# Nanobody mutations at the surface of a fungal small nuclear ribonucleoprotein G

A leucine stood among charged neighbors in the loop following the last strand of the target, small nuclear ribonucleoprotein G from Ascomycota. This loop, the adjoining strands and a glycine-rich turn made up the site considered here. The binder was a nanobody (VHH) of 114 residues. All structures were computed, and every binding outcome was a prediction drawn from them rather than a measurement.

Target sequence: MAPAQPELKKYLDKRLFVQLNGSRQVVGVLRGYDVFLNIVLDEAFEEKDGGQKVPLGMVAIRGNSVVMLEALERIGGDDRR

Starting binder: QVQLVESGGGLVQAGGSLRLSCAASGSTDDIYRWGWYRQAPGKQRELVAAIFLSDRIRYADSVKGRFTLSRDNAKNTVYLQMNSLKPEDTAVYYCNVDSRGDYWGQGTQVTVSS

Predicted complex (target, then binder):
């Protein structure tokens, strides 16, 4: 069983690193998502290649732009092996 | 607070290998991303490799297949194995930790001669 919605649900209100198309990276707190994996991040910033962080505030990201997500906080009851 | 101690830099011939080490001490239970950046003369600092809490590793395209990042949790240390070195890899390499704060090492020089 591998529904997309339960996987994102455990990341709600957690800080995420998001790799986007075009070699762009955004970090922010996951506030919402939908079945198409469109996401809303709060307290977001873009990470430049050198580690510089540029504030973005609250942003919506199209699901097709997302290459990879990584949690930057511990997730309770983690069994995603 | 996190303190980072880098080692392993030096001078090496093109085609050679080096292994960089970065040992972390202090409040290391909250390290969520750990890796290496580098800055060559006259260039902006760039990501080389980083390991995430999931153990997933991202590499810069320019080093894929040549560099390997690994983490030893028992020693609170990450290693960057650099093989098939090129003069273009010449740079100061910085260890970086993302935890409750953003921590950087002092840098270690890697010089690759042709």
């Amino acid at each position: 069983m591998a529904p997309a919605q339960p996987e994102l649900k455990k990341y709600l209100d957690k800080r995420l690193f998001v790799q986007l198309n075009g070699s762009r990276q955004v970090v922010g707190v996951l506030r919402g998502y939908d079945v198409f994996l469109n996401i809303v991040l709060d307290e977001a910033f873009e990470e430049k290649d050198g580690g510089q962080k540029v504030p973005l505030g609250m942003v919506a990201i199209r699901g097709n732009s997302v290459v990879m997500l990584e949690a930057l906080e511990r997730i309770g009851g983690d069994d995603r092996r | 607070q996190v303190q980072l101690v880098e080692s392993g830099g030096g001078l090496v011939q093109a085609g050679g290998s080096l292994r960089l080490s970065c040992a972390a001490s202090g409040s290391t239970d909250d390290i969520y991303r750990w890796g290496w950046y580098r800055q060559a003369p006259g260039k902006q600092r760039e990501l080389v490799a980083a390991i995430f809490l999931s153990d997933r590793i991202r590499y810069a395209d320019s080093v894929k297949g040549r560099f390997t990042l690994s983490r030893d949790n028992a020693k609170n240390t990450v290693y960057l194995q650099m093989n098939s070195l090129k003069p273009e890899d010449t740079a100061v390499y910085y260890c970086n930790v993302d935890s409750r704060g953003d921590y950087w090492g002092q840098g270690t020089q890697v010089t690759v001669s042709s």

Residues were numbered sequentially along each chain, without an antibody numbering scheme. At each step, mutations were made in the parent, the best design so far, which was replaced only when a variant outranked it. The starting binder could not be placed reliably on the target, so its residues had no assignable contacts.

## The binder's CDR loops

Step 1 combined D30I in CDR1 with R56L in CDR2, exchanging charged side chains for aliphatic ones. Predicted affinity went down. The variant also lacked a reliable placement, and neither mutation could be singled out as the cause.

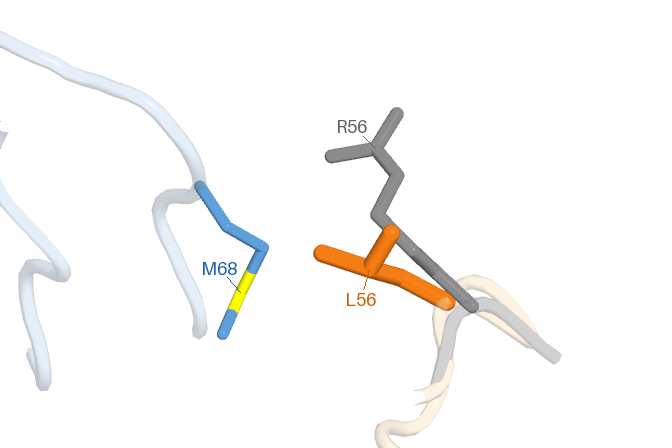
Binder R56L near target M68, with the parent overlaid on the variant's pose, the old side chain in gray, the new one in orange and target residues in blue. Throughout, dashed lines are the polar contacts of just the one model drawn; a bond that most other predictions lack is treated as absent in the text.

Step 2 altered the binder by Y32F, removing the hydroxyl from a CDR1 ring. Its modeled grip on the target stayed about as it was. The position of the binder remained uncertain, and the mutation was not retained.

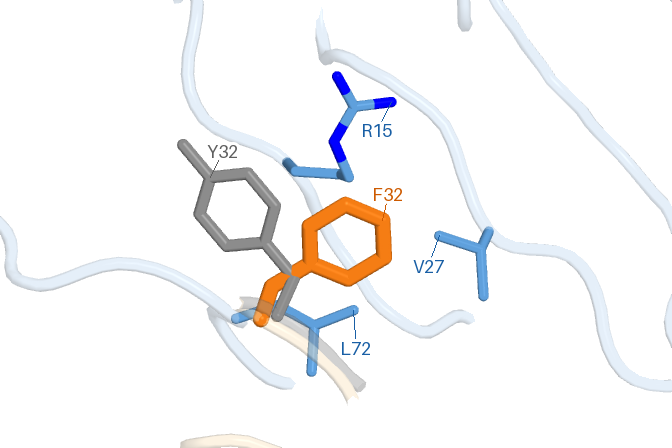
Binder Y32F with target R15, V27 and L72, the parent overlaid on the variant's pose.

Step 3 made S54G and R58F in CDR2, loosening the backbone and trading a positive charge for a ring. Against the parent, the variant lost on predicted affinity. No dependable contacts emerged to explain this.

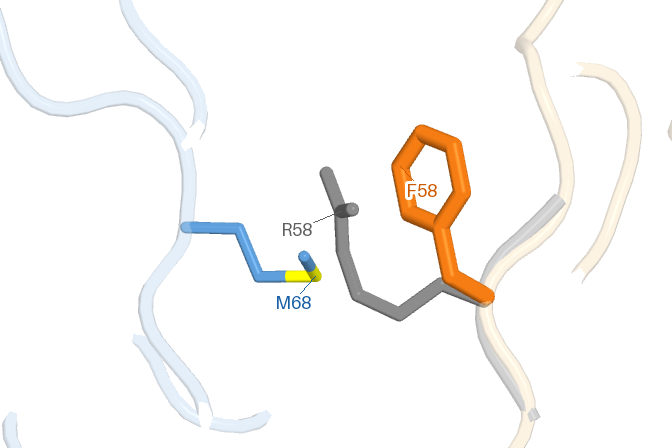
Binder R58F near target M68, the parent overlaid on the variant's pose.

Step 4 placed neutral polar groups in CDR2 through F52Y and R56Q. Introduced together, they were a neutral change for predicted binding. The complex was still poorly defined.

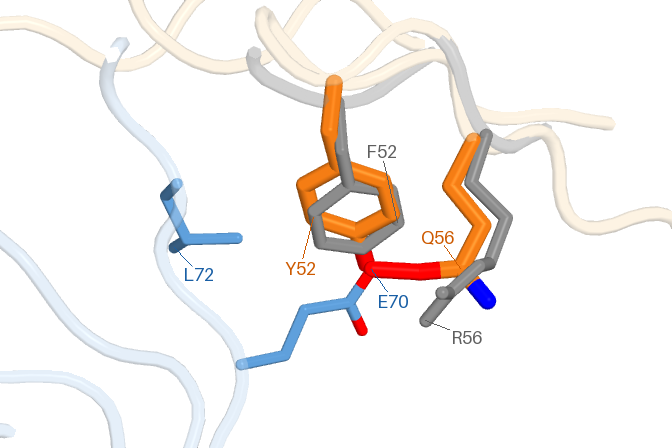
Binder F52Y and R56Q with target E70 and L72, the parent overlaid on the variant's pose.

Step 5 shortened the same CDR2 arginine to a largely uncharged ring with R56H. Predicted affinity was flat. Binder H56 rested against target E70, but this contact was apparently too little to give an advantage, and the starting design remained the parent.

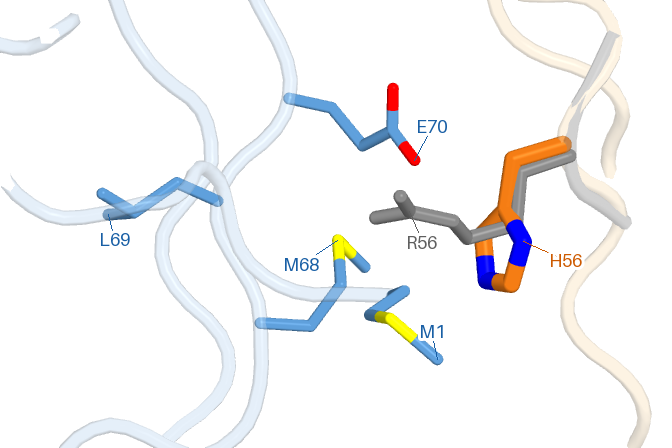
Binder R56H with target M68, L69 and E70.

Step 6 removed a CDR1 charge with D30N and added a branched hydrophobic group to CDR2 with S54I. The binder's predicted grip loosened. Without a credible arrangement of the chains, the cause stayed unresolved.

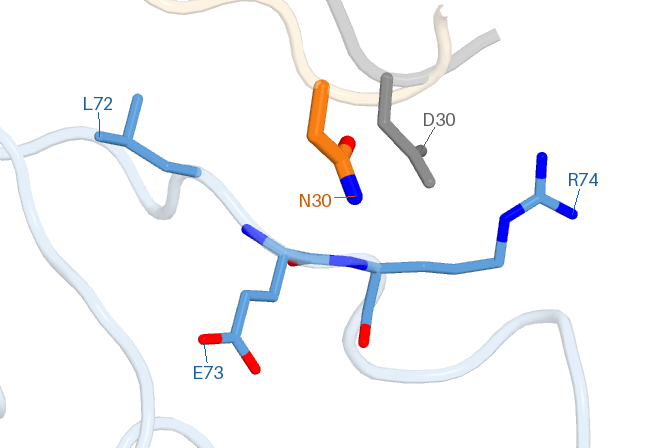
Binder D30N with target L72, E73 and R74, the parent overlaid on the variant's pose.

Step 7 replaced a long, positive CDR1 side chain through R33H. The variant fell behind the parent in predicted affinity. This suggested that the arginine's charge or reach was useful, although no reliable structure showed how.

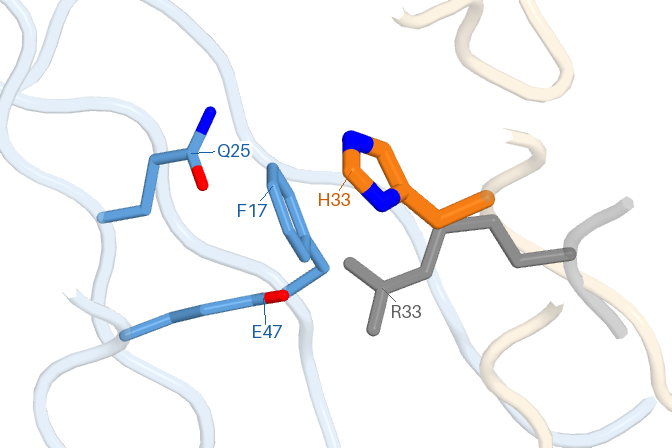
Binder R33H with target F17, Q25 and E47.

Step 8 made CDR2 less positive and more hydrophobic with R58L. In this binder, the mutation made little difference to predicted binding. The leucine had no identifiable partner.

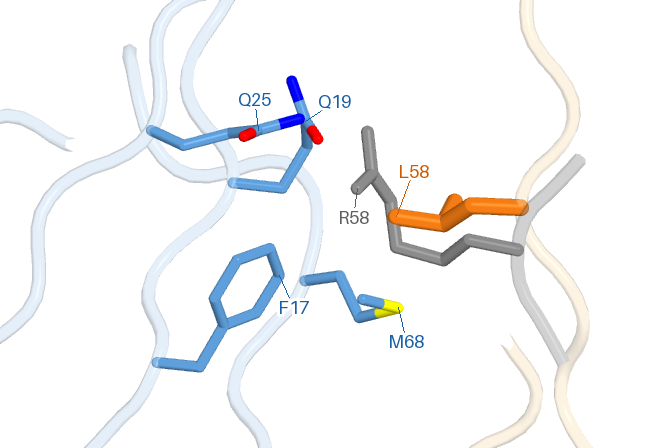
Binder R58L with target F17, Q19, Q25 and M68.

Step 9 enlarged a CDR2 ring with F52W and replaced a CDR3 acid with D102L. Computed affinity dropped. The binding geometry was again uncertain, and the effects of the mutations could not be separated.

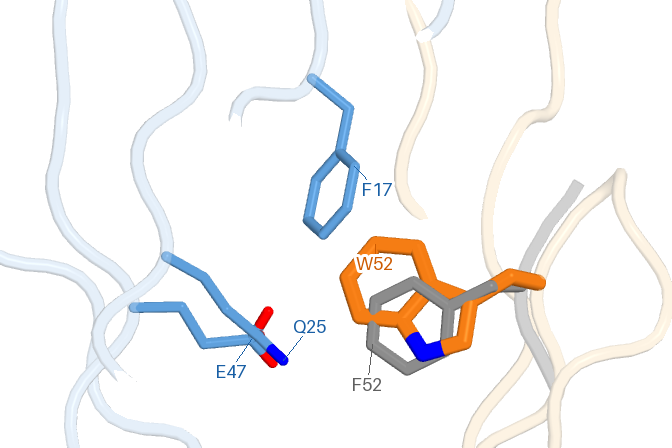
Binder F52W with target F17, Q25 and E47, the parent overlaid on the variant's pose.

Step 10 lengthened an acidic CDR1 side chain by D29E. The expected grip on the target was essentially unchanged. The extra reach produced no well-defined complex, and the parent was still the starting design.

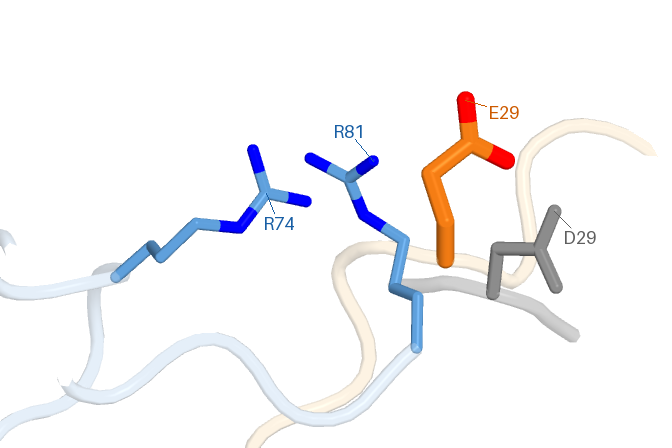
Binder D29E with target R74 and R81.

## Binder position 32 and the target surface around L72

Step 11 paired Y32F in CDR1 with D102H in CDR3, neither old residue having known contacts. Against the parent, the variant won on predicted affinity, and both mutations were carried forward. The binder now had a defined pose. Its F32 packed against target R15, V27, F45 and L72, a largely nonpolar patch well suited to a flat ring, while its H102 lay against target F45 and K53. Since Y32F alone had been neutral, the gain seemed to require the histidine, which could stack on an aromatic neighbor as aspartate could not. D102H was not tested alone, so the mutations may have cooperated.

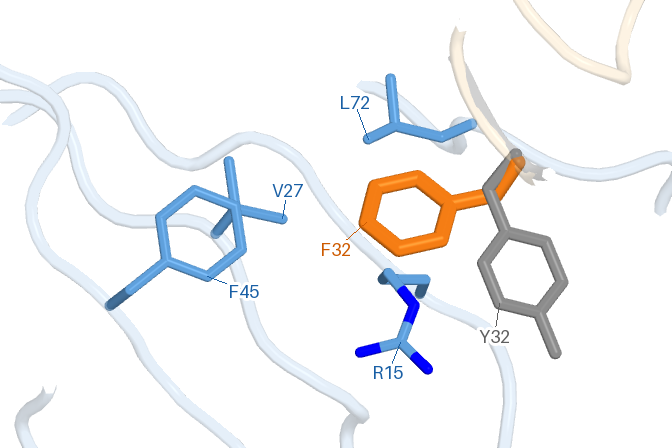
Binder Y32F with target R15, V27, F45 and L72, the parent overlaid on the variant's pose.

Step 12 made F32V, removing the ring that covered target R15, V27, F45 and L72. This was a neutral change for predicted binding, and the parent stood. The valine reached only target L72, and the pose shifted. Binder N96 and D98 lost their hydrogen bond and salt bridge to target K53, and binder L53 left target E73. In exchange, binder F52 met target F17, and backbone-mediated hydrogen bonds linked binder D29 to target R74 and binder L47 to target D49. These gains plausibly offset the losses.

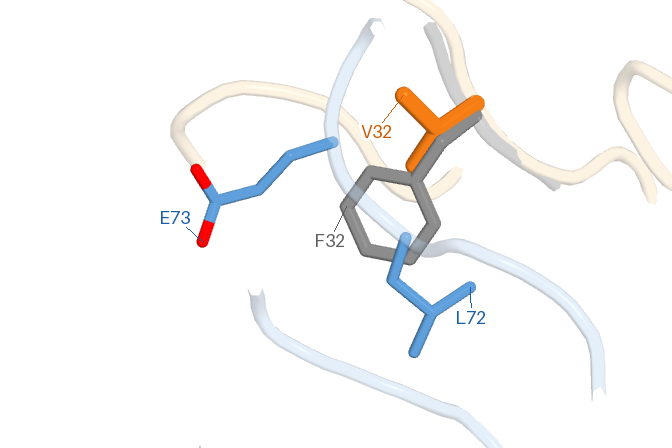
Binder F32V with target L72 and E73, the parent overlaid on the variant's pose.

Step 13 combined F32R, at the same patch, with L53I in CDR2. Binder L53 had packed against target E73 and shared a backbone hydrogen bond with target L72. Predicted affinity stayed level, and neither mutation was kept. Binder R32 touched target L72 but brought a like charge near target R15. Binder I53 lay along target L72, E73 and R74 without the backbone bond. As the pose shifted, binder Y37 left target G50 and G51, binder R33 and F52 reached target F17, and binder S54 hydrogen-bonded to target E70. Binder R33 also moved away from the like charge of target K53. The rearrangement appeared to balance its own costs.

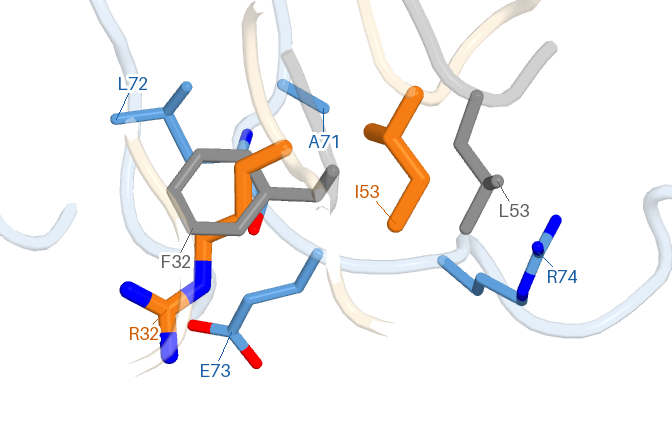
Binder F32R and L53I with target A71, L72, E73 and R74, the parent overlaid on the variant's pose.

Step 14 altered the binder by F32R and L53H, again replacing the ring on the nonpolar patch and the leucine beside target L72 and E73. The modeled grip loosened greatly, and the binder could no longer be placed with confidence. Only position 53 differed from the previous variant, which implicated histidine, at least alongside R32. Its rigid, polar ring may have fitted the target loop less well than an aliphatic group.

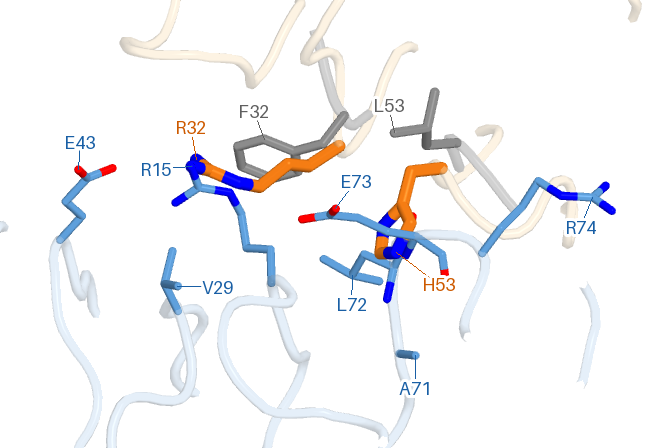
Binder F32R and L53H with target R15, L72, E73 and R74, the variant overlaid on the parent's pose.

Step 15 combined F32Y with L53A. The old ring had covered target R15, V27, F45 and L72, and the leucine had engaged target L72 and E73. The variant beat the parent on predicted affinity and replaced it. Both new residues preserved those contacts, including the backbone bond from binder position 53 to target L72, which needed no large side chain. Elsewhere, binder R58 gained a salt bridge to target E70, while binder R45 lost a backbone bond to target G50 and binder N96 lost its bond to target K53. The smaller alanine may have let CDR2 settle more favorably, although this step alone could not apportion the credit.

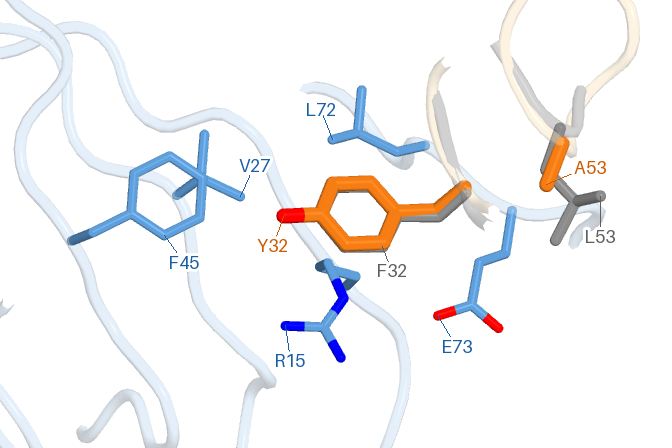
Binder F32Y and L53A with target R15, V27, F45, L72 and E73.

## The nonpolar patch and its charged rim

Step 16 made R58F in CDR2, where the arginine had formed a salt bridge with target E70. The mutation was a large setback for predicted binding. Binder F58 packed against target F17, Q19 and Q25 in a different pose, which apparently did not make up for the lost ion pair. The earlier tolerance of R58L suggested that the arginine mattered only once the binder was positioned to use it.

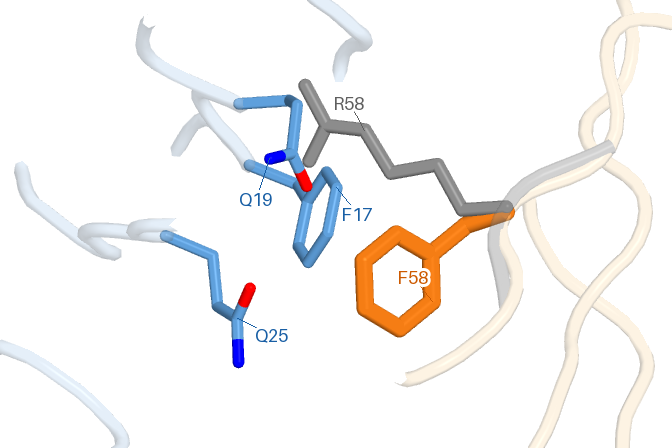
Binder R58F with target F17, Q19 and Q25, the parent overlaid on the variant's pose.

Step 17 applied Y32F to the tyrosine lying against target R15, V27, F45 and L72. Predicted affinity went up, and the variant became the parent. The ring kept the same partners, and binder N96 regained its hydrogen bond to target K53. In this established pose, the hydroxyl had probably been a burden on a mostly nonpolar surface. Because this design differed from that of step 11 only by L53A, it also showed that the alanine was favorable in its own right.

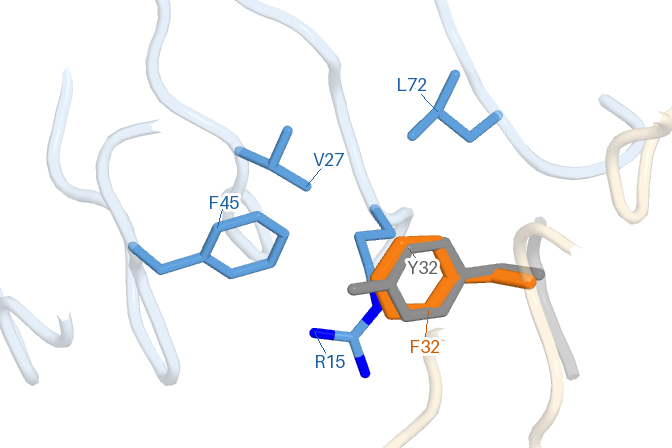
Binder Y32F with target R15, V27, F45 and L72.

Step 18 altered CDR3 by D98W, removing an aspartate that had been salt-bridged to target K53. The predicted grip became far weaker. Binder W98 spread over target V27, F45, K53 and L72, and the pose changed. The indole likely competed for the patch that binder F32 had occupied, while offering the lysine no countercharge.

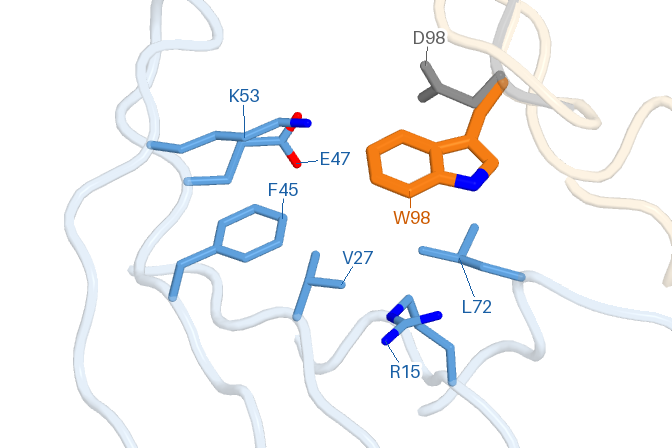
Binder D98W with target V27, F45, K53 and L72, the parent overlaid on the variant's pose.

Step 19 made F52A in CDR2, where the ring had packed against target L72. Against the parent, the variant won on predicted affinity and was kept. Binder A52 still touched target L72, while binder A53 lost contact with target E73. The contacts did not explain the gain, although relief of crowding was possible.

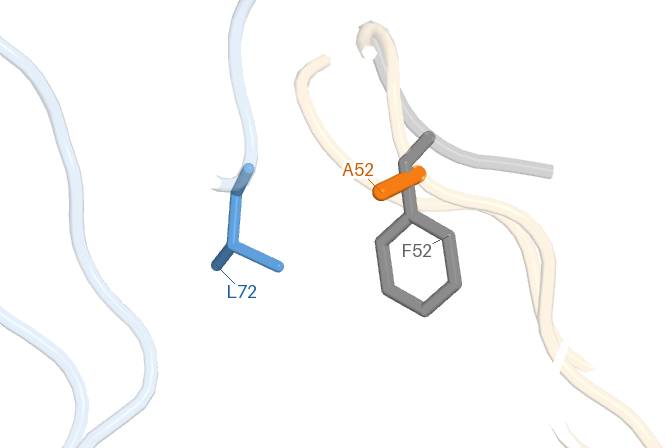
Binder F52A with target L72.

## The assembled interface

The best design was that of step 19, carrying Y32F, F52A, L53A and D102H. It ranked far above the starting binder in predicted binding, and its interface was modeled with confidence.

Final binder: QVQLVESGGGLVQAGGSLRLSCAASGSTDDIFRWGWYRQAPGKQRELVAAIAASDRIRYADSVKGRFTLSRDNAKNTVYLQMNSLKPEDTAVYYCNVDSRGHYWGQGTQVTVSS

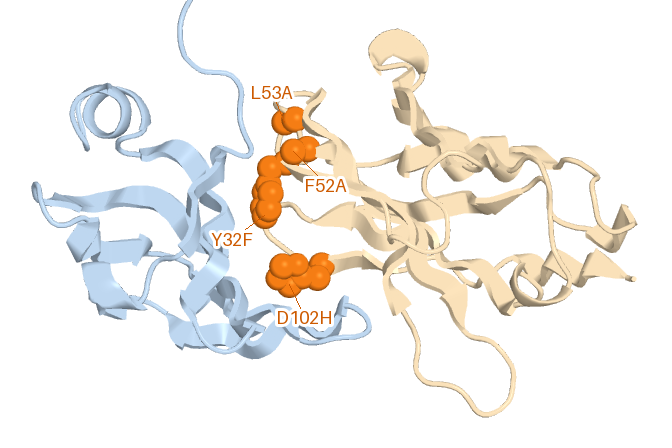
The final complex, with the target in pale blue, the binder in pale orange and side chains that differ from the start as orange spheres.

## What the target asked of a binder

The predictions favored a nonpolar ring at binder position 32, over target R15, V27, F45 and L72. Phenylalanine outranked tyrosine once the pose was established, although valine was tolerated with a shift. Histidine at binder position 102, introduced together with that phenylalanine, covered target F45 and K53.

Beside target L72, the predictions favored small side chains at binder positions 52 and 53. There the backbones of binder A53 and S54 hydrogen-bonded to that of target L72. On the framework side, binder Y37, R45 and W104 lay against the target turn at G50 and G51, although these positions were never varied.

Around the rim, the models favored complementary charges. Binder R33 paired with target E47, binder D55 with target R74, binder R56 and R58 with target E70, and binder D98 with target K53, which also hydrogen-bonded to binder N96. The predictions argued against histidine at binder position 33, or at 53 alongside R32, and against exchanging binder R58 or D98 for an aromatic ring, since the new packing did not compensate for the salt bridge and pose that were lost.